# Nanobody variants against a Pseudomonadota SCP2 domain-containing protein

Target, an SCP2 domain-containing protein from Pseudomonadota: MTPPDRFARLPRLLAADADLMRRGHWLTVECRIDIGAEPFFLSISAGAIANLDRGLRLMRSTAFTFRAAEEAWARYWEPIPKPGWHDLFALTKRGAASMEGDLRPLLQNLQYFKDLLALPRLAQGA

Starting binder, a 123-residue nanobody (VHH): EVQLVESGGGLVQAGGSLRLFCAASGFTVSDYFTSWLRQAPGKRREWVALIDTDGLAFYADSVKDRFTISRDNAKNTVSLQMNSLKPEDTAIYFCARYDYDDDDPYGPARIYWGQGTQVTVSS

Backbone model:
């Protein structure tokens, strides 16, 4: 399963994790996550995924973008990722990922986003 | 009680340099994540740089290799050295503290920020 296909399963993965949704209940944000050349537009409402749109959406407003190559996401989503590939900030420190825009929602809810964006690790181990 | 005061802004020609300071009072700056954000007229506030509690620095792509965030624990300040300035760097610059609760790590961090300092880069 390709990294974009794994990420496309995120709504089902989060729906199975009631605790994570509850922990993020203060968060409502529109953000963009790039899996290589494929943008995904992620709408979070009170910690749940209200929508996940795959592919470019013109005129779509988002707070921030987190971007990495497909190969970086593949390493990050290994069941037990190697050091340096295990954490979102490890990816950015090594230059494998980048961030832009208004990062306040991300930084305010950092543990929620780290757990959320790690959920695709479960997609192939189920 | 908790305060962040930005300073060091001003008018500078393109290609020039400025150093911004974020003076913290009411807390120890090394205990928290501190970031610089900026807001140009008519635009949303955007992240510029971040320094974590271990002193690791992270940068937006638009400022990488031109800007350096650092911390002076003796003066309880965070600074932003801005080199090779461009007109598009013109903005009000804010420093912000992110206060993570050890007892509730999933709750949203509280943000403390100052009033900002203006940077204007002319051609």
């Amino acid at each position: 399963m390709t990294p974009p296909d794994r990420f496309a399963r995120l709504p089902r993965l989060l729906a199975a994790d009631a605790d994570l949704m509850r922990r993020g209940h203060w968060l409502t944000v529109e953000c963009r996550i790039d899996i290589g050349a494929e943008p995904f537009f992620l709408s979070i409402s009170a910690g749940a995924i209200a929508n996940l749109d795959r592919g470019l959406r013109l005129m779509r407003s988002t707070a921030f973008t987190f971007r990495a190559a497909e190969e970086a996401w593949a390493r990050y989503w290994e069941p037990i990722p190697k050091p340096g590939w295990h954490d979102l900030f490890a990816l950015t420190k090594r230059g494998a990922a980048s961030m832009e825009g208004d990062l306040r929602p991300l930084l305010q809810n950092l543990q929620y986003f780290k757990d959320l964006l790690a959920l695709p690790r479960l997609a192939q181990g189920a | 009680e908790v305060q962040l005061v930005e300073s060091g802004g001003g008018l500078v020609q393109a290609g020039g340099s400025l150093r911004l300071f974020c003076a913290a009072s009411g807390f120890t700056v090394s205990d928290y994540f501190t970031s610089w954000l900026r807001q140009a007229p008519g635009k949303r506030r955007e992240w510029v740089a971040l320094i974590d509690t271990d002193g690791l620095a992270f940068y937006a792509d638009s400022v990488k290799d031109r800007f350096t965030i650092s911390r002076d624990n003796a003066k309880n300040t965070v600074s932003l050295q801005m080199n090779s300035l461009k007109p598009e760097d013109t903005a009000i610059y804010f420093c912000a503290r992110y206060d993570y609760d050890d007892d509730d790590p999933y709750g949203p961090a509280r943000i403390y920020w100052g009033q900002g300092t203006q940077v204007t880069v002319s051609s």

The site was mostly helical. The binder's CDR1 and CDR2 met target F89, T92 and K93, while its framework lay against target M99, G101, L103 and R104. CDR3 covered target L107, Q108 and Q111 and reached R23, W26 and D115 beyond them.

Residues are numbered sequentially along each chain, with no antibody numbering scheme. All structures and effects on binding were computed, and none was measured. Each step was compared with the parent, meaning the best design up to that point.

## 1. L50M + P108V

Binder L50 in CDR2 rested on target F89 and L107, and binder P108 in CDR3 lay against target W26. With methionine and valine in their places, the design ranked far worse, and the start remained the parent.

No reliable pose was obtained. A longer side chain at 50 may have fitted poorly, or losing proline may have loosened CDR3, but the two effects could not be separated.

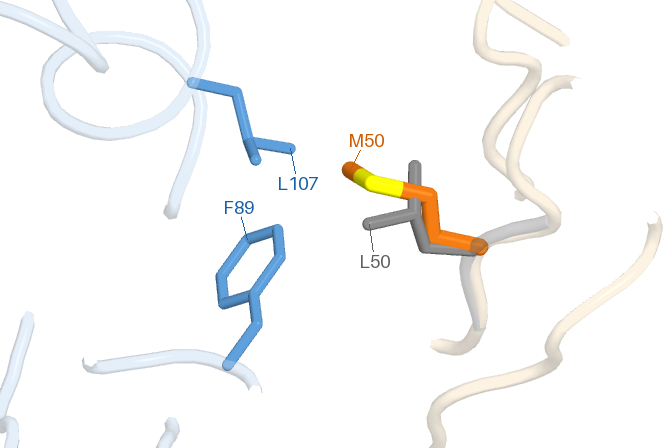
L50M laid onto the parent's pose, with the old side chain in gray, the new one in orange, and target F89 and L107 in blue. Dashes in these pictures mark polar contacts in a single prediction; the text follows the consensus of the predictions, so the two can differ.

## 2. Y98F

This change removed the hydroxyl from binder Y98, a CDR3 residue touching target R104, L107 and Q108. It was predicted to strengthen binding and was carried forward.

F98 kept target L107 and Q108 but no longer met R104, and binder L50 lost its contact with target L107. The contacts alone did not explain the gain. Possibly the hydroxyl had been partly buried without a good hydrogen-bond partner.

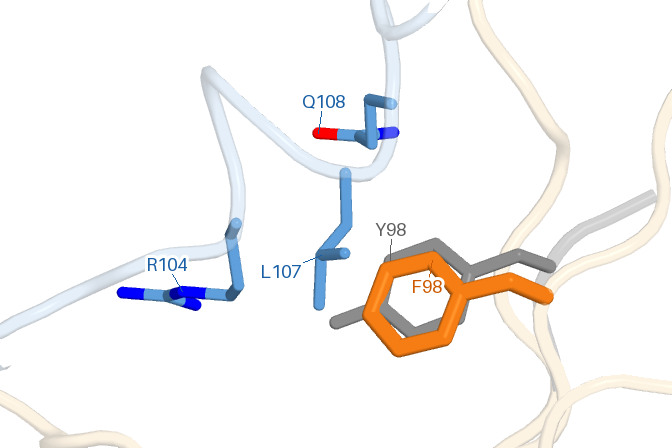
Y98F with target R104, L107 and Q108.

## 3. F98W

Binder F98, seated on target L107 and Q108, was enlarged to tryptophan. The variant ranked worse, so phenylalanine stayed.

The complex could not be modelled with confidence. The double ring may have been too bulky for a space that accommodated a single one.

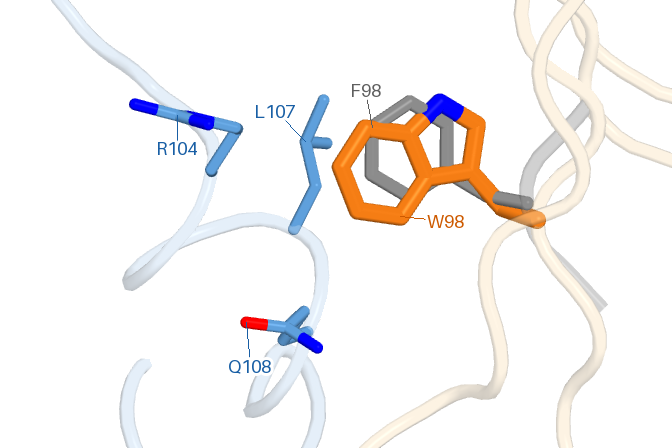
F98W with target R104, L107 and Q108.

## 4. G107A

Binder G107 in CDR3 only grazed target Q108, and alanine added a methyl group there. The result ranked far better and became the parent.

A107 made just as little contact, and binder Y100 stopped packing against target L107 and L110. The benefit may therefore have arisen within the loop. Glycine allows many backbone conformations, and replacing it can lower the cost of holding a loop in its bound shape.

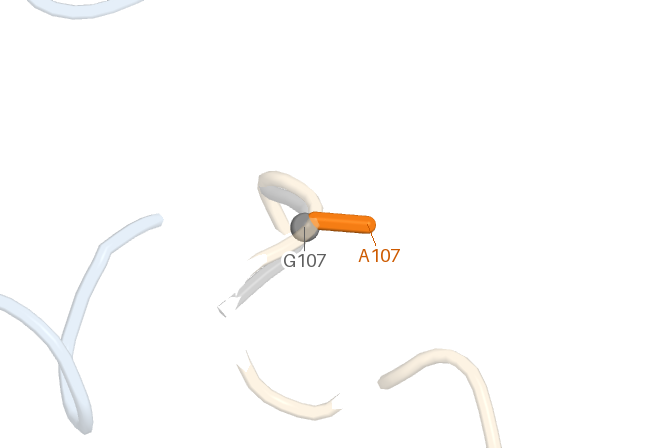
G107A in the binder's CDR3.

## 5. F98N

Asparagine replaced the ring of binder F98 that lay against target L107 and Q108. Predicted binding weakened sharply, and the change was dropped.

There was no dependable pose to inspect. A small polar amide would probably cover the target's leucine poorly. Together with the tyrosine and tryptophan results, this suggested a preference for a nonpolar side chain about the size of phenylalanine.

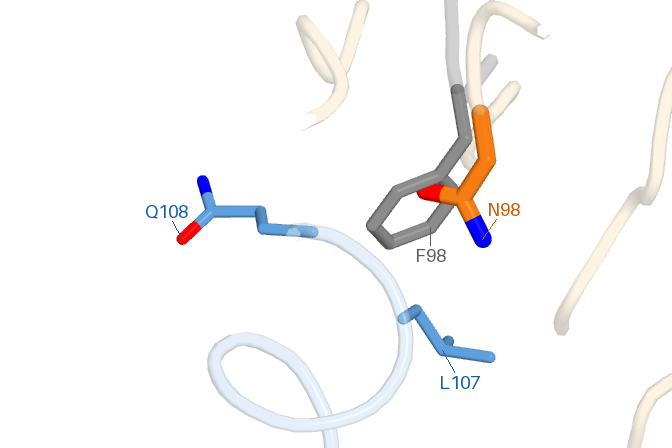
F98N with target L107 and Q108.

## 6. L56D

In CDR2, binder L56 leaned on target K93 and was exchanged for aspartate. This design ranked better and took over as the parent.

D56 preserved the packing and added a salt bridge to K93. Leucine could complement only the hydrocarbon stem of the lysine, whereas aspartate also paired with its positive tip, which likely accounted for the gain.

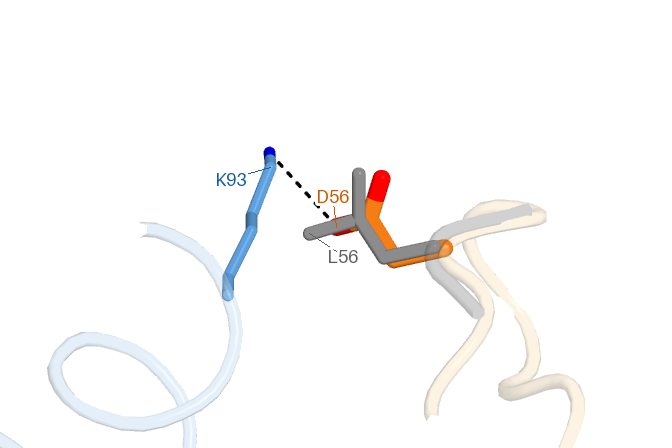
L56D with target K93.

## 7. L50D

Aspartate was next placed at binder L50, also in CDR2, whose packing partner in this parent was target F89. The variant ranked far worse, and leucine was retained.

Its placement on the target was uncertain. A carboxylate beside F89 would probably have to shed water without gaining a charged partner, while also giving up leucine's hydrophobic contact.

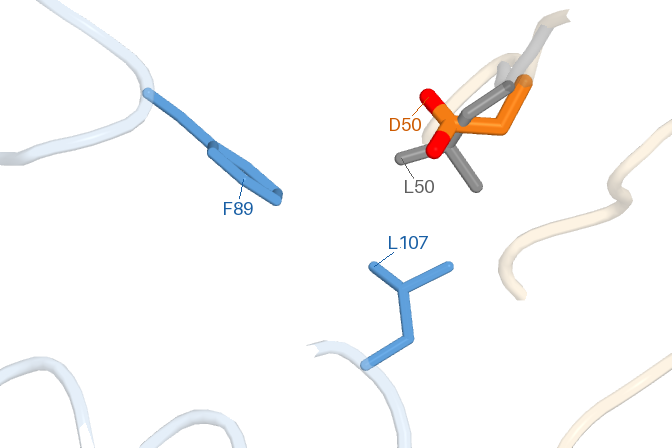
L50D laid onto the parent's pose, with target F89 and L107.

## 8. T34I + T53P

Neither binder T34 in CDR1 nor binder T53 in CDR2 touched the target consistently. Changing them to isoleucine and proline left the ranking about the same, and the parent was kept.

The new residues also made no lasting contact. Both positions seemed to lie outside the working interface, although opposing effects could not be excluded.

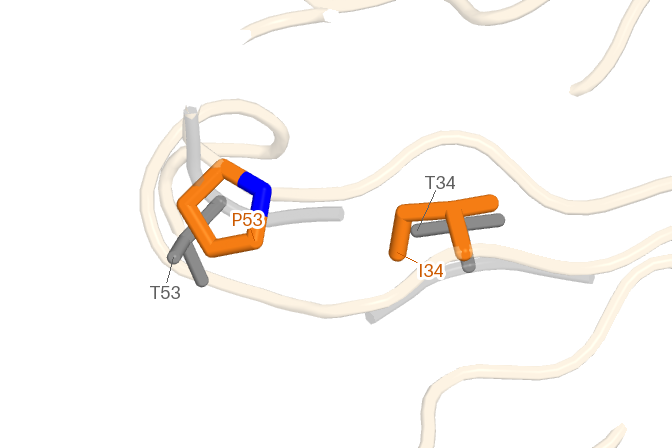
T34I + T53P in the binder's CDR1 and CDR2.

## 9. F33L + F58L

Two binder phenylalanines became leucines: F33 in CDR1, which contacted target F89, and F58 in CDR2, which spanned target F89, T92 and K93. Together the changes were predicted to strengthen binding, and both entered the parent.

L58 held all three contacts, while L33 only brushed F89. Binder L50 regained target L107, and binder D61 was no longer close to the like charge of target E100. Smaller side chains may have let the binder settle more comfortably around F89, but neither change could be credited alone.

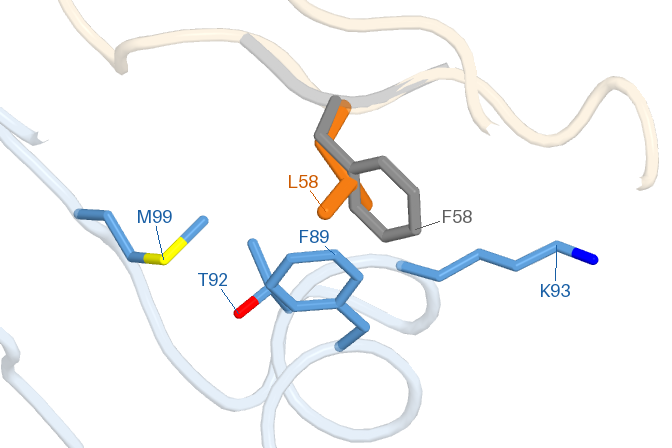
F58L with target F89, T92, K93 and M99.

## 10. L33V

Binder L33, in marginal contact with target F89, was shortened to valine. This ranked worse and was not kept.

V33 had no stable contact with the target, and binder L50 came away from F89. A new salt bridge between binder D52 and target K93 evidently did not compensate. The shorter, beta-branched valine may have given too little support to the hydrophobic cluster around F89.

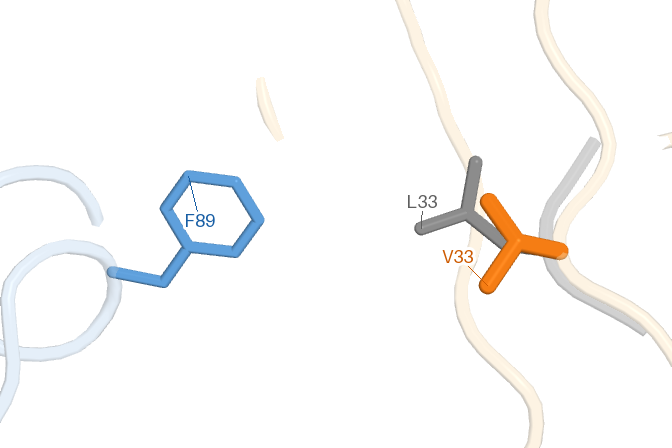
L33V with target F89.

## 11. L50D

The aspartate change was repeated in the current parent, where binder L50 touched both target F89 and L107. Again it was predicted to weaken binding greatly, and the parent stood.

No trustworthy pose emerged. The same outcome in two backgrounds supported the inference that this nonpolar patch tolerated a negative charge poorly.

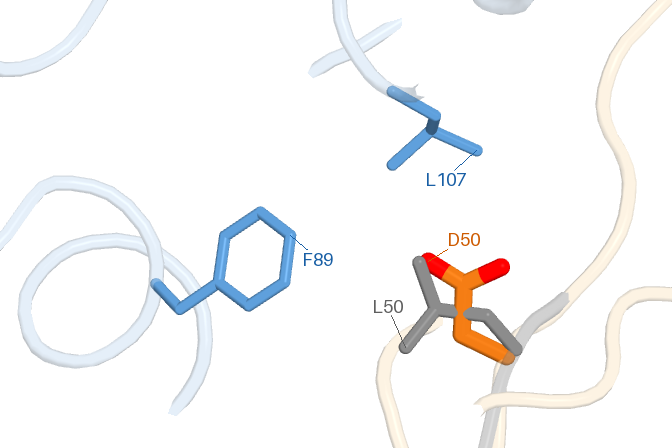
L50D overlaid on the parent's pose beside target F89 and L107.

## 12. I111L

Binder I111 in CDR3 sat against target R104 and Q108 and was swapped for its isomer, leucine. The ranking hardly moved, so isoleucine remained.

L111 reached the same two residues, although the hydrogen bond from binder D61 to target S98 was lost. Either branching pattern appeared able to cover this surface.

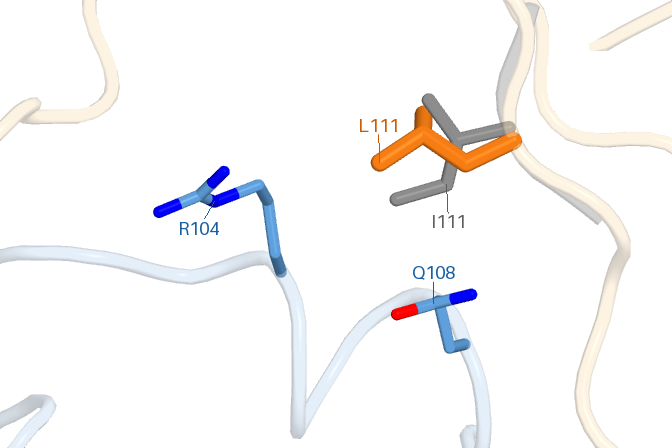
I111L with target R104 and Q108.

## 13. T53P

Binder T53, which had no regular partner on the target, was changed to proline on its own. The variant ranked about level with the parent and was not carried forward.

P53 likewise stayed clear of the target. CDR2 apparently tolerated proline here, which made it less likely that step 8 had concealed two opposing effects.

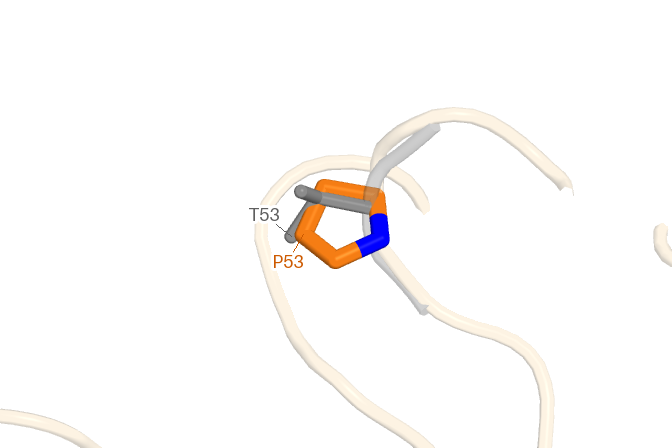
T53P in the binder's CDR2.

## 14. A107K

Binder A107, which lightly skimmed target Q108, was replaced by a long, positively charged lysine. Predicted binding was essentially unchanged, and alanine was kept.

K107 reached target W26, and binder P108 picked up target N109, without a net benefit. Lysine and alanine both restrict the backbone more than glycine does, so their similar ranking fitted the idea that loop conformation mattered most here.

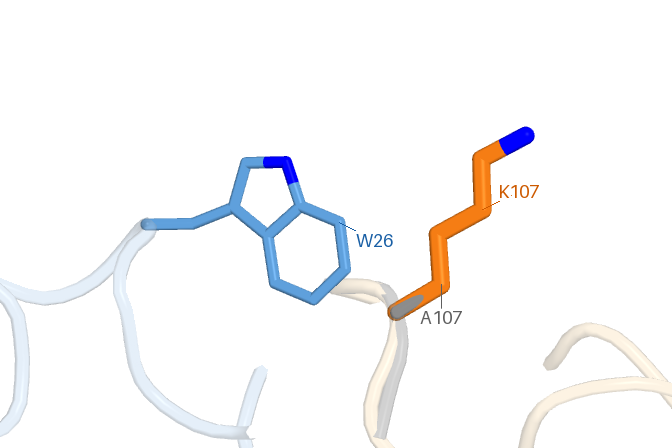
A107K with target W26.

## 15. L33F + Y106G

Binder L33, at the edge of target F89, reverted to phenylalanine. Glycine replaced binder Y106, a CDR3 residue that nestled among target R23, Q111, Y112 and D115 and hydrogen-bonded to D115. The pair ranked far worse, leaving the parent in place.

G106 retained only a faint touch on target R23, and binder I111 lost target R104. F33 packed against F89 again, and binder R45, D52 and Y100 gained contacts with target R104, K93 and L110, respectively. Losing the tyrosine's ring and hydrogen bond was a plausible cause, but neither change was tested alone.

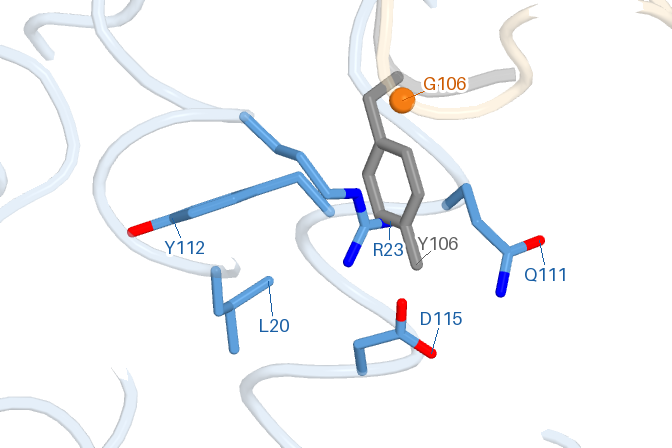
Y106G with target L20, R23, Q111, Y112 and D115.

## The best design

Final sequence: EVQLVESGGGLVQAGGSLRLFCAASGFTVSDYLTSWLRQAPGKRREWVALIDTDGDALYADSVKDRFTISRDNAKNTVSLQMNSLKPEDTAIYFCARFDYDDDDPYAPARIYWGQGTQVTVSS

The design from step 9 was the best overall, carrying F33L + L56D + F58L + Y98F + G107A. It ranked far better than the start, and its interface was predicted with confidence.

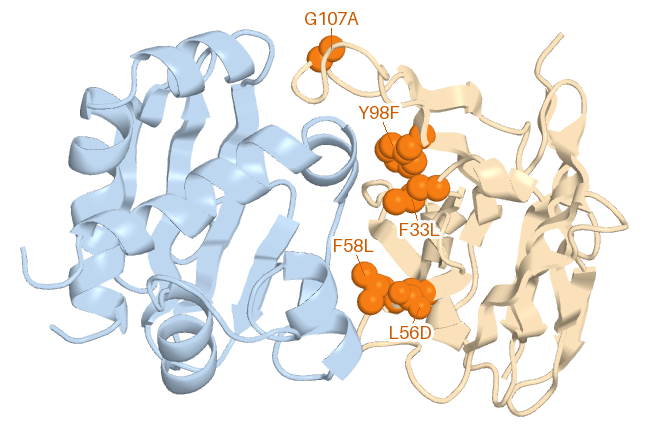
The final complex, with the target in pale blue, the binder in pale orange and the side chains that differ from the start as orange spheres.

## What this target wants from a binder

Around target F89 and L107, the predictions favored moderately sized nonpolar side chains: leucine at binder 50, phenylalanine at 98, and leucines at 33 and 58, which were introduced together. Beside target K93, they favored aspartate at binder 56. In CDR3, alanine at 107 ranked far above glycine, with lysine comparable to alanine, and position 111 accepted isoleucine or leucine.

The modelled interface also included binder Y106 against target R23 and D115, binder P108 on target W26, and binder W47 on target M99 and L103. Binder Y100 and A109 hydrogen-bonded to the target backbone at L107 and Q108. None of these binder residues was varied alone, so their individual importance remained an inference.

The predictions disfavored aspartate at binder 50, asparagine or tryptophan at 98, valine at 33, and the paired changes that removed P108 or Y106. Overall, they favored well-fitted hydrophobic packing, charge placed beside an opposite charge, and a CDR3 without glycine at 107, while extra contacts alone did not ensure a better rank.